Q: The target is ribonuclease VapC from a Thermoleophilaceae bacterium: MISPDTSVLIAGFVPTHPFHSRAARRLAAVRRDGRLVAHTLAETYAVLTAPGGPYRAGPEAVVDYLEQFLGRPPAALSGSAYADHVRRLSRLALVGGAVYDALIALTATDAGATLVSLDRRAARSYRACGVEAELLN

The starting minibinder is: MTKEEKVKEKFKEKFEKVKPELKEDGDEEEDLVIFLTGEFLNIGKSVGVDYTEQRKEIAKVMRKLVRAL

This is the structural model for those sequences.
Amino acid sequence: MISPDTSVLIAGFVPTHPFHSRAARRLAAVRRDGRLVAHTLAETYAVLTAPGGPYRAGPEAVVDYLEQFLGRPPAALSGSAYADHVRRLSRLALVGGAVYDALIALTATDAGATLVSLDRRAARSYRACGVEAELLN
Amino acid sequence: MTKEEKVKEKFKEKFEKVKPELKEDGDEEEDLVIFLTGEFLNIGKSVGVDYTEQRKEIAKVMRKLVRAL
């Protein structure tokens, strides 16, 4: 089973995105037999609706879009698992915003899902915590 | 030209553009059907036509297209 990161969900939402067709095809697999990470759900909504951002999508349109991928409940860490993963990150070269990339990767792994990504920078953070993502670019 | 005819024309153009990738990339048949159905519905939205209630019928047409690849 697969889980898309924010880069893939954005590309699937934006018909003119250079990787739209590749993202949309992999998101079809997510609709059939995939799962979102809870943080990725929130991040995608935030990025697509941001007033100062490039997309500025309507909130209802973004929710309608994301609903397609919620056949399974989003994967989330328990509070104790979340704290344990953050403690482990202190021993890795993952600081600042990269912490969220690492938590997404670890949450997907705990749920038995392979990450799919269009973001090579984020994929370096995934690899730093031992997670290999499927890159679409 | 009707809105429905415009949707079909736009979809045909998009389908021909992505067709080489679909032949080469080895996607599952069901995933391609879901993908093409979604693209058709998105094109409908872009010209003010809501095909949501016809999703299953459209998927049957898309499955025939996929099997002909």
């Amino acid at each position: 089973m697969i889980s898309p990161d924010t880069s893939v969900l954005i590309a699937g939402f934006v018909p003119t995105h250079p990787f739209h067709s590749r993202a949309a095809r992999r998101l079809a697999a997510v609709r059939r037999d995939g799962r979102l990470v809870a943080h990725t759900l929130a991040e995608t909504y935030a990025v697509l609706t941001a007033p100062g951002g490039p997309y500025r999508a309507g909130p209802e349109a973004v929710v309608d879009y994301l609903e397609q991928f919620l056949g399974r409940p989003p994967a989330a860490l328990s509070g104790s698992a979340y704290a344990d993963h953050v403690r482990r990150l202190s021993r890795l070269a993952l600081v600042g915003g990269a912490v969220y990339d690492a938590l997404i990767a670890l949450t997907a792994t705990d749920a038995g899902a392979t990450l799919v990504s269009l973001d090579r920078r984020a994929a370096r953070s995934y690899r730093a915590c031992g997670v290999e993502a499927e890159l679409l670019n | 030209m009707t809105k429905e005819e415009k949707v079909k024309e736009k979809f045909k153009e998009k389908f021909e553009k992505v067709k080489p990738e679909l032949k080469e990339d080895g996607d599952e048949e069901e995933d391609l059907v879901i993908f093409l159905t979604g693209e058709f519905l998105n094109i409908g939205k872009s010209v003010g036509v809501d095909y949501t209630e016809q999703r299953k019928e459209i998927a049957k047409v898309m499955r025939k297209l996929v099997r002909a690849l």

A: All structures and binding effects here are computed, not measured.

Q: Round one makes binder substitutions E28D, F35I and E39H. Loop residue E28 grazes target R32; on helix 2, F35 rests against target S21, A24 and R25, and E39 hydrogen-bonds to target H20. What is the net effect on binding?

A: A large predicted loss, with no reliable pose. Losing the aromatic ring or the hydrogen bond could be responsible. The starting design remains the template, the best so far.

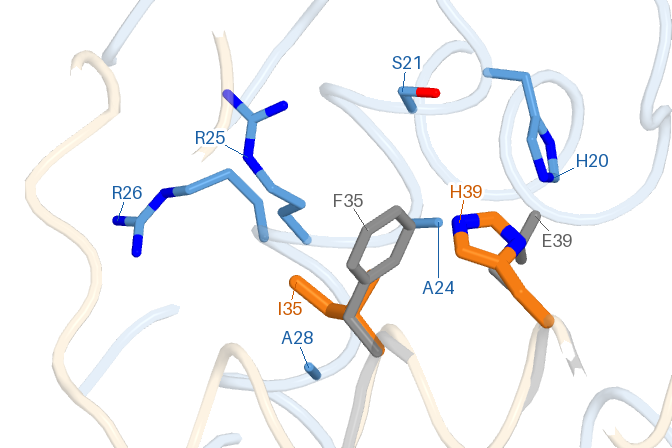
F35I and E39H overlaid on the earlier pose near target H20, S21, A24 and R25, with old side chains gray, new ones orange and target residues blue. Each close-up shows one of several predicted models, with close polar atoms joined by dashes; the text counts only contacts that most of the models share.

Q: On helix 1, E21 forms a salt bridge with target R25, and L22 leans on that arginine. Would E21D with L22F leave binding unaffected?

A: No, predicted binding drops. F22 keeps the packing and binder D25 gains a bridge to target R22, but D21 scarcely reaches R25, probably because aspartate is shorter.

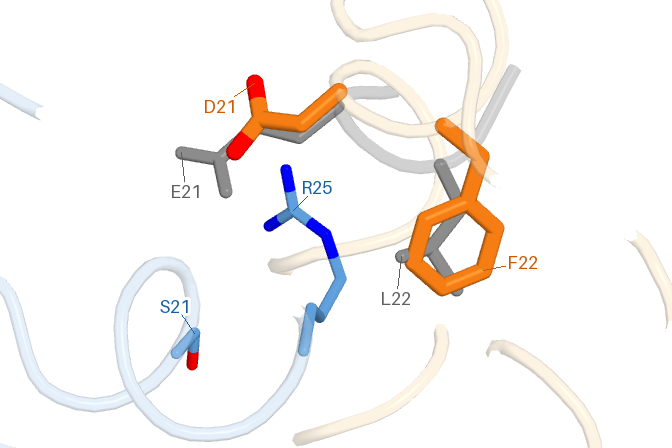
E21D and L22F beside target S21 and R25.

Q: On helix 1, K14 brushes target H20 and D25 pairs with target R25. On helix 2, D31 touches target A28 and A29 and bridges to R32. Is K14Q, D25A and D31N together stronger, weaker or unchanged?

A: Much weaker in the prediction, with no dependable placement. Neutralizing two acids that pair with arginines is the likely cause.

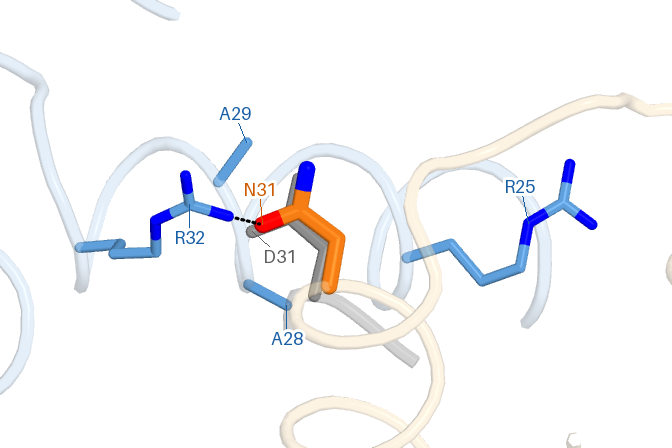
D31N near target A28, A29 and R32.

Q: What consequence do E21A, E28V and F35H have? Binder E21 and F35 both meet target R25, while E28 skims target R32.

A: Modelled binding becomes far weaker, and the pose is uncertain. R25 may suffer from losing both a charge partner and a nonpolar neighbor.

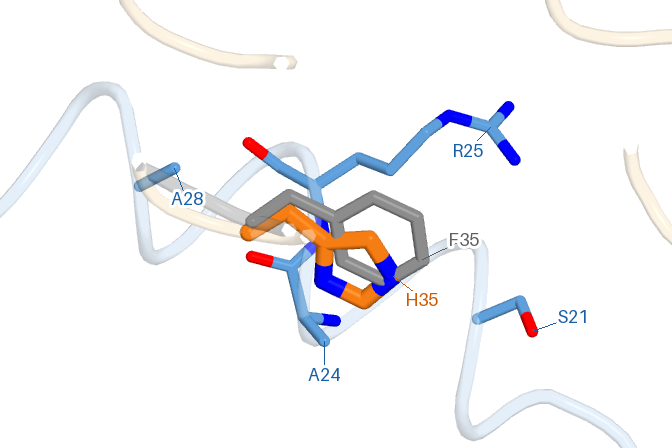
F35H overlaid on the earlier pose near target S21, A24 and R25.

Q: E21W replaces that same partner of target R25, and I34E changes a helix 2 residue lying against target A28 and R31. Does affinity go up or down?

A: Sharply down, by prediction, without a credible pose. Plausibly, a salt bridge is lost while a charge lands on a spot suited to nonpolar packing.

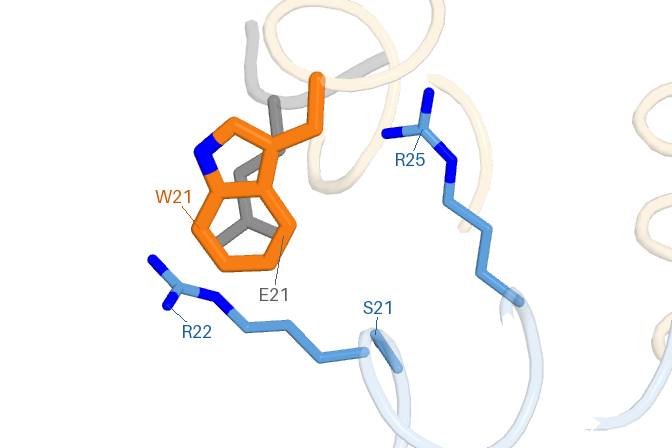
E21W beside target S21, R22 and R25.

Q: Binder K14 and E39 meet target H20, and E30 on helix 2 lies against target R32. True or false: the K14Y, E30Q, E39S variant binds less tightly than the template.

A: True, it is predicted to bind less tightly. Q30 still touches R32, Y14 grazes target H20 and S21, and binder E21 gains a hydrogen bond to S21. However, S39 loses hold of H20, which may outweigh the gains.

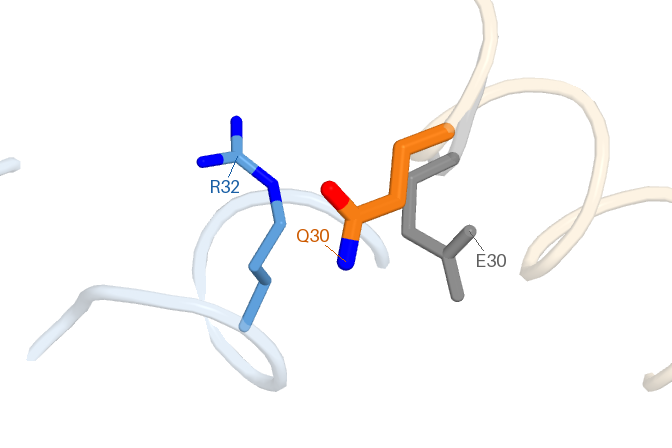
E30Q beside target R32.

Q: What is the net effect of K14Y, L22I and K64E? K14 skims target H20, L22 contacts target R25, and K64 on helix 3 has no lasting target contact.

A: A large predicted gain, making this the template. Y14 brushes target H20 and S21, I22 only grazes R25, and E64 makes no steady contact. Binder E21 gains a hydrogen bond to S21 and I34 reaches target R32, while D31 leaves target A28. Subtle repacking may help, but Y14 and that hydrogen bond also appeared in the previous round, and no single substitution can take the credit.

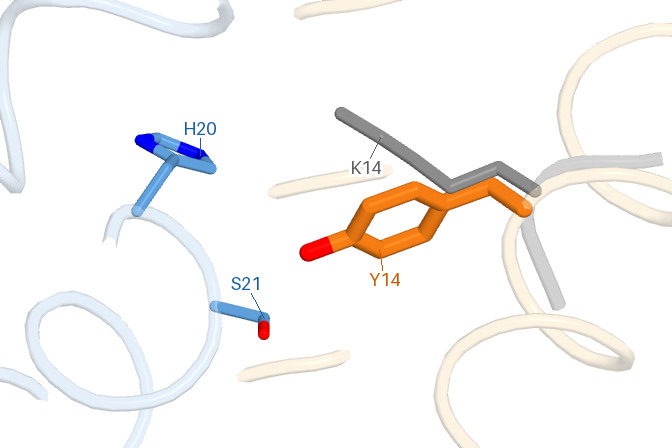
K14Y beside target H20 and S21.

Q: Binder D25 bridges to target R25, and E39 bonds to target H20. Is it true that D25E with E39K leaves binding unaffected?

A: No, computed binding falls steeply, leaving no trustworthy pose. Lysine may suit the histidine poorly, or the longer acid may misalign its bridge.

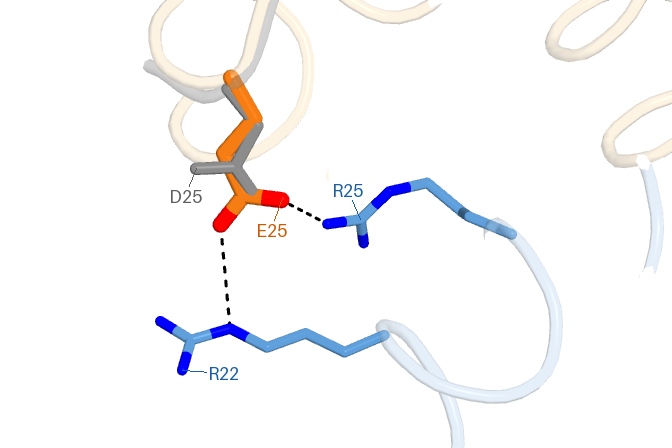
D25E near target R22 and R25.

Q: Binder Y14 lightly touches target H20 and S21, while D25 and loop residue D27 both pair with target R25. Sort the Y14L, D25L, D27I variant: stronger, weaker or no change.

A: Far weaker, as modelled, with no convincing pose. Hydrocarbon side chains presumably cannot replace the charges around R25.

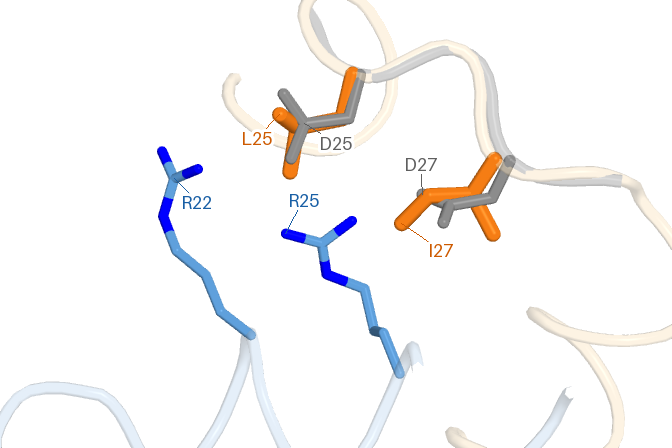
D25L and D27I overlaid on the earlier pose near target R22 and R25.

Q: What do E28S, G38T and L41I do to binding? E28 grazes target R32; G38 and L41, on helix 2, make no steady target contact.

A: Predicted binding strengthens, and all three enter the template. T38 just reaches target Q68, while S28 and I41 have no persistent contact. These small changes do not clearly explain the gain.

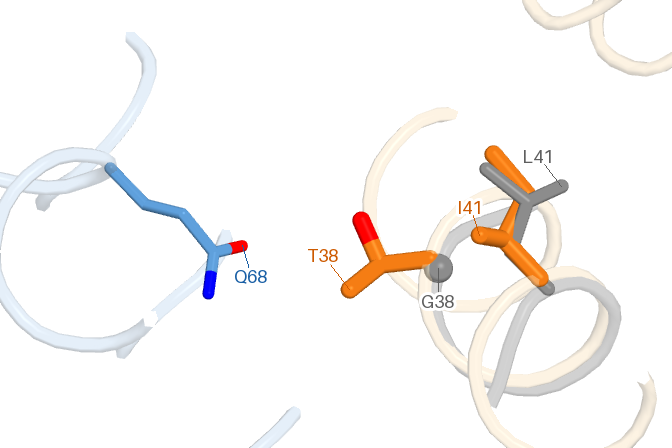
G38T and L41I with target Q68.

Q: Binder E21 now bonds to target S21 and R25, and E30 rests on target R32. Does E21P with E30D push affinity up or down?

A: Far down in the prediction, with the pose unresolved. Proline removes the acid and probably distorts helix 1.

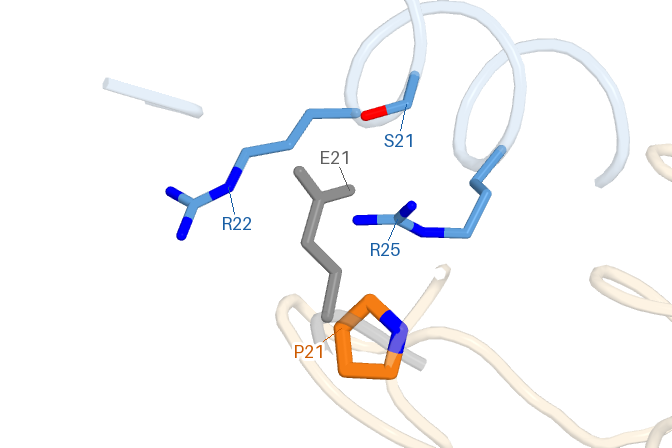
E21P near target S21, R22 and R25.

Q: True or false: E21L with D25A, replacing two salt bridges to target R25 and a hydrogen bond to target S21, loosens binding.

A: True, expected binding is much weaker. The pose shifts, with L21 against target S21, R22 and R25, and A25 against R25. Packing alone seems a poor replacement for charge pairing.

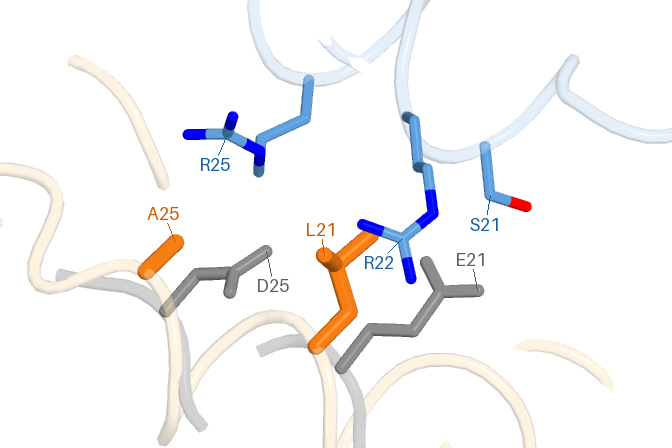
E21L and D25A beside target S21, R22 and R25.

Q: Binder E21 and D27 bridge to target R25, while R55 on helix 3 sits near the similarly charged target R31. What is the net effect of E21Q, D27R and R55P?

A: A heavy predicted loss, with no reliable pose. The new arginine may repel R25, and proline may disrupt helix 3.

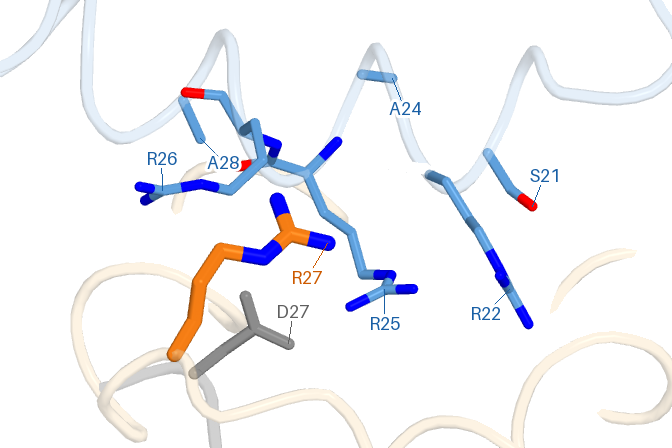
D27R overlaid on the earlier pose near target R22, R25 and R26.

Q: Would K8L with D27M leave binding unaffected? K8, on helix 1, has no steady target contact; D27 pairs with target R25.

A: No, modelled binding drops. L8 stays out of contact, and M27 lies against R25 without a salt bridge, the likeliest source of the loss.

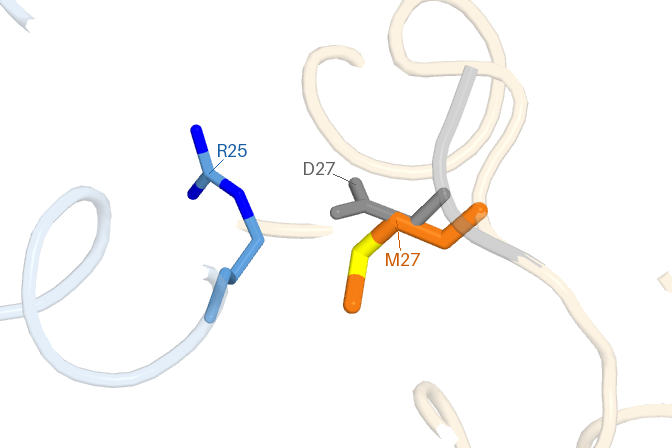
D27M beside target R25.

Q: Binder I34 touches target A28 and R32, and R55 neighbors target R31. Where does I34V with R55K belong: stronger, weaker or unchanged?

A: Weaker, by prediction. V34 contacts A28 and R31, and K55 keeps the like-charge pairing. Binder T38 gains a hydrogen bond to R31, but E30 loses R32, so thinner packing around R32 may be the cost.

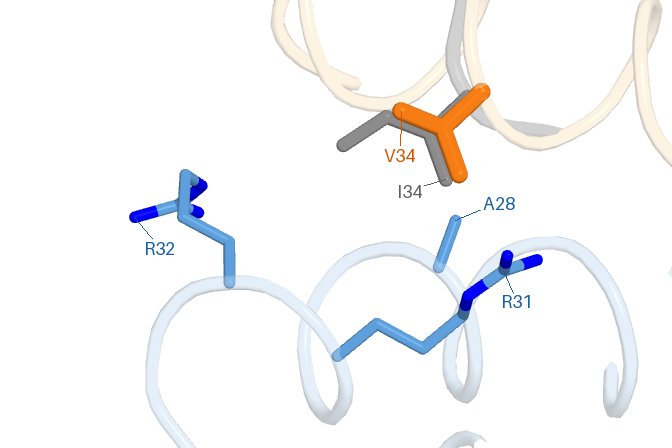
I34V near target A28, R31 and R32.

Q: What follows from E30L, F35L and R55Y? E30 rests on target R32, F35 covers target A24 and R25, and R55 lies near target R31.

A: Computed binding becomes much weaker, with no settled pose. Every replacement of F35 has fared badly, suggesting the phenyl ring matters, though none came alone.

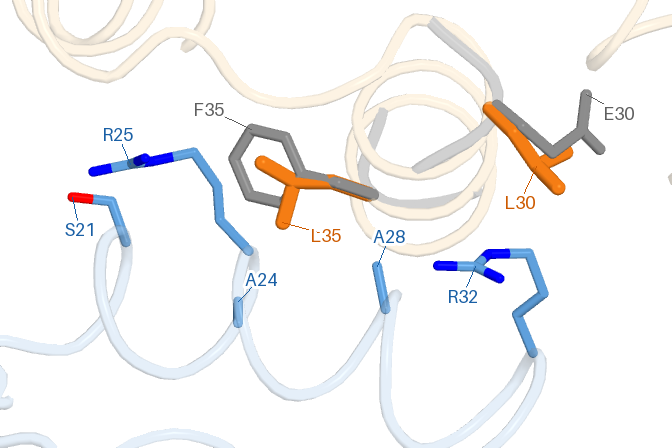
F35L and E30L overlaid on the earlier pose near target A24, R25 and R32.

Q: Binder D25 pairs with target R25, D31 meets target A29 and R32, and E39 bonds to target H20. Do D25P, D31E and E39D move affinity up or down?

A: Well down, as predicted, and the placement is uncertain. Proline removes a bridging acid, and the other two acids may now have unsuitable lengths.

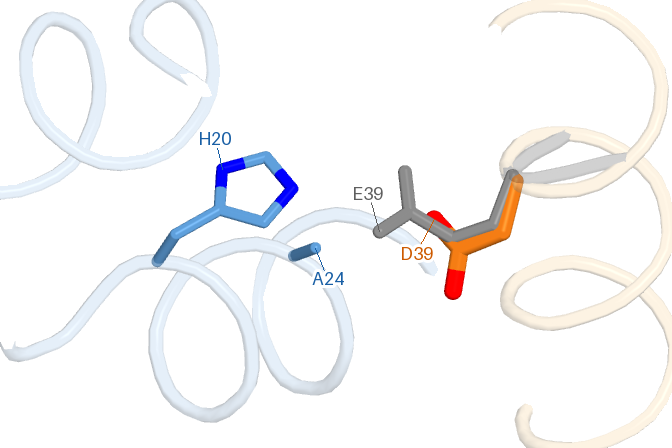
E39D overlaid on the earlier pose near target H20 and A24.

Q: V7 and F11, on helix 1, make no lasting target contact. True or false: the V7T, F11L variant binds less tightly than the template.

A: False; it is predicted to bind more tightly, and both substitutions are kept. Neither new residue steadily touches the target, but binder V18 now meets target S21, and E21 adds packing and a salt bridge with target R22. Helix 1 may settle differently, an indirect effect.

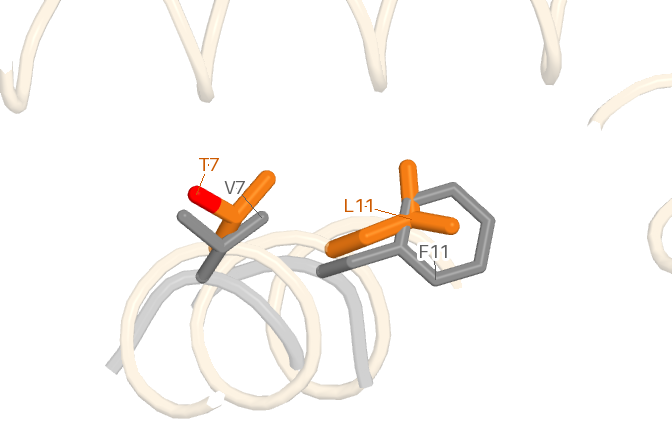
V7T and F11L, with no target residue close enough to draw.

Q: Which design is best overall?

A: That latest template, carrying V7T, F11L, K14Y, L22I, E28S, G38T, L41I and K64E. Its predicted binding is far better than the starting design's, and its interface is modelled with confidence: MTKEEKTKEKLKEYFEKVKPEIKEDGDSEEDLVIFLTTEFINIGKSVGVDYTEQRKEIAKVMRELVRAL

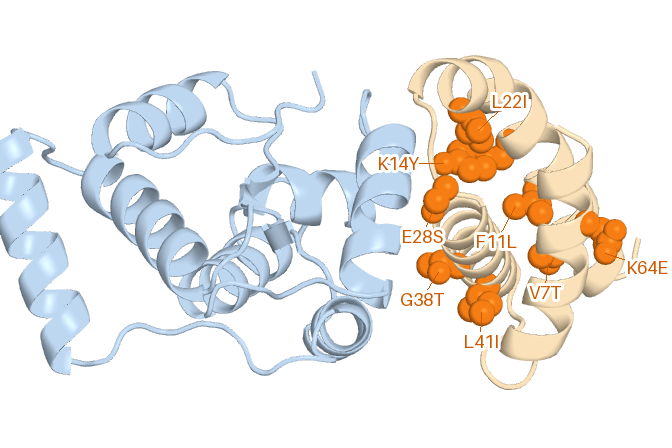
The whole final complex, with the target pale blue, the binder pale orange and side chains that differ from the start as orange spheres.

Q: What does this target want from a binder?

A: The predictions favor acids facing its arginine-rich helical surface: binder E21, D25 and D27 around target R25; E21, E24 and D25 at target R22; and D31 at target R32. They also favor hydrogen bonds from binder E21 to target S21 and from E39 to target H20.

Nonpolar packing completes the site, with binder V18 on target S21, I22 on R25, F35 on A24 and R25, and I34 on A28, R31 and R32. Gains came from grouped substitutions at the edge of the interface or away from it. The predictions argue against neutralizing, reversing or resizing the key acids, replacing I34 or F35, and putting proline in the helices, although each of those changes came alongside others.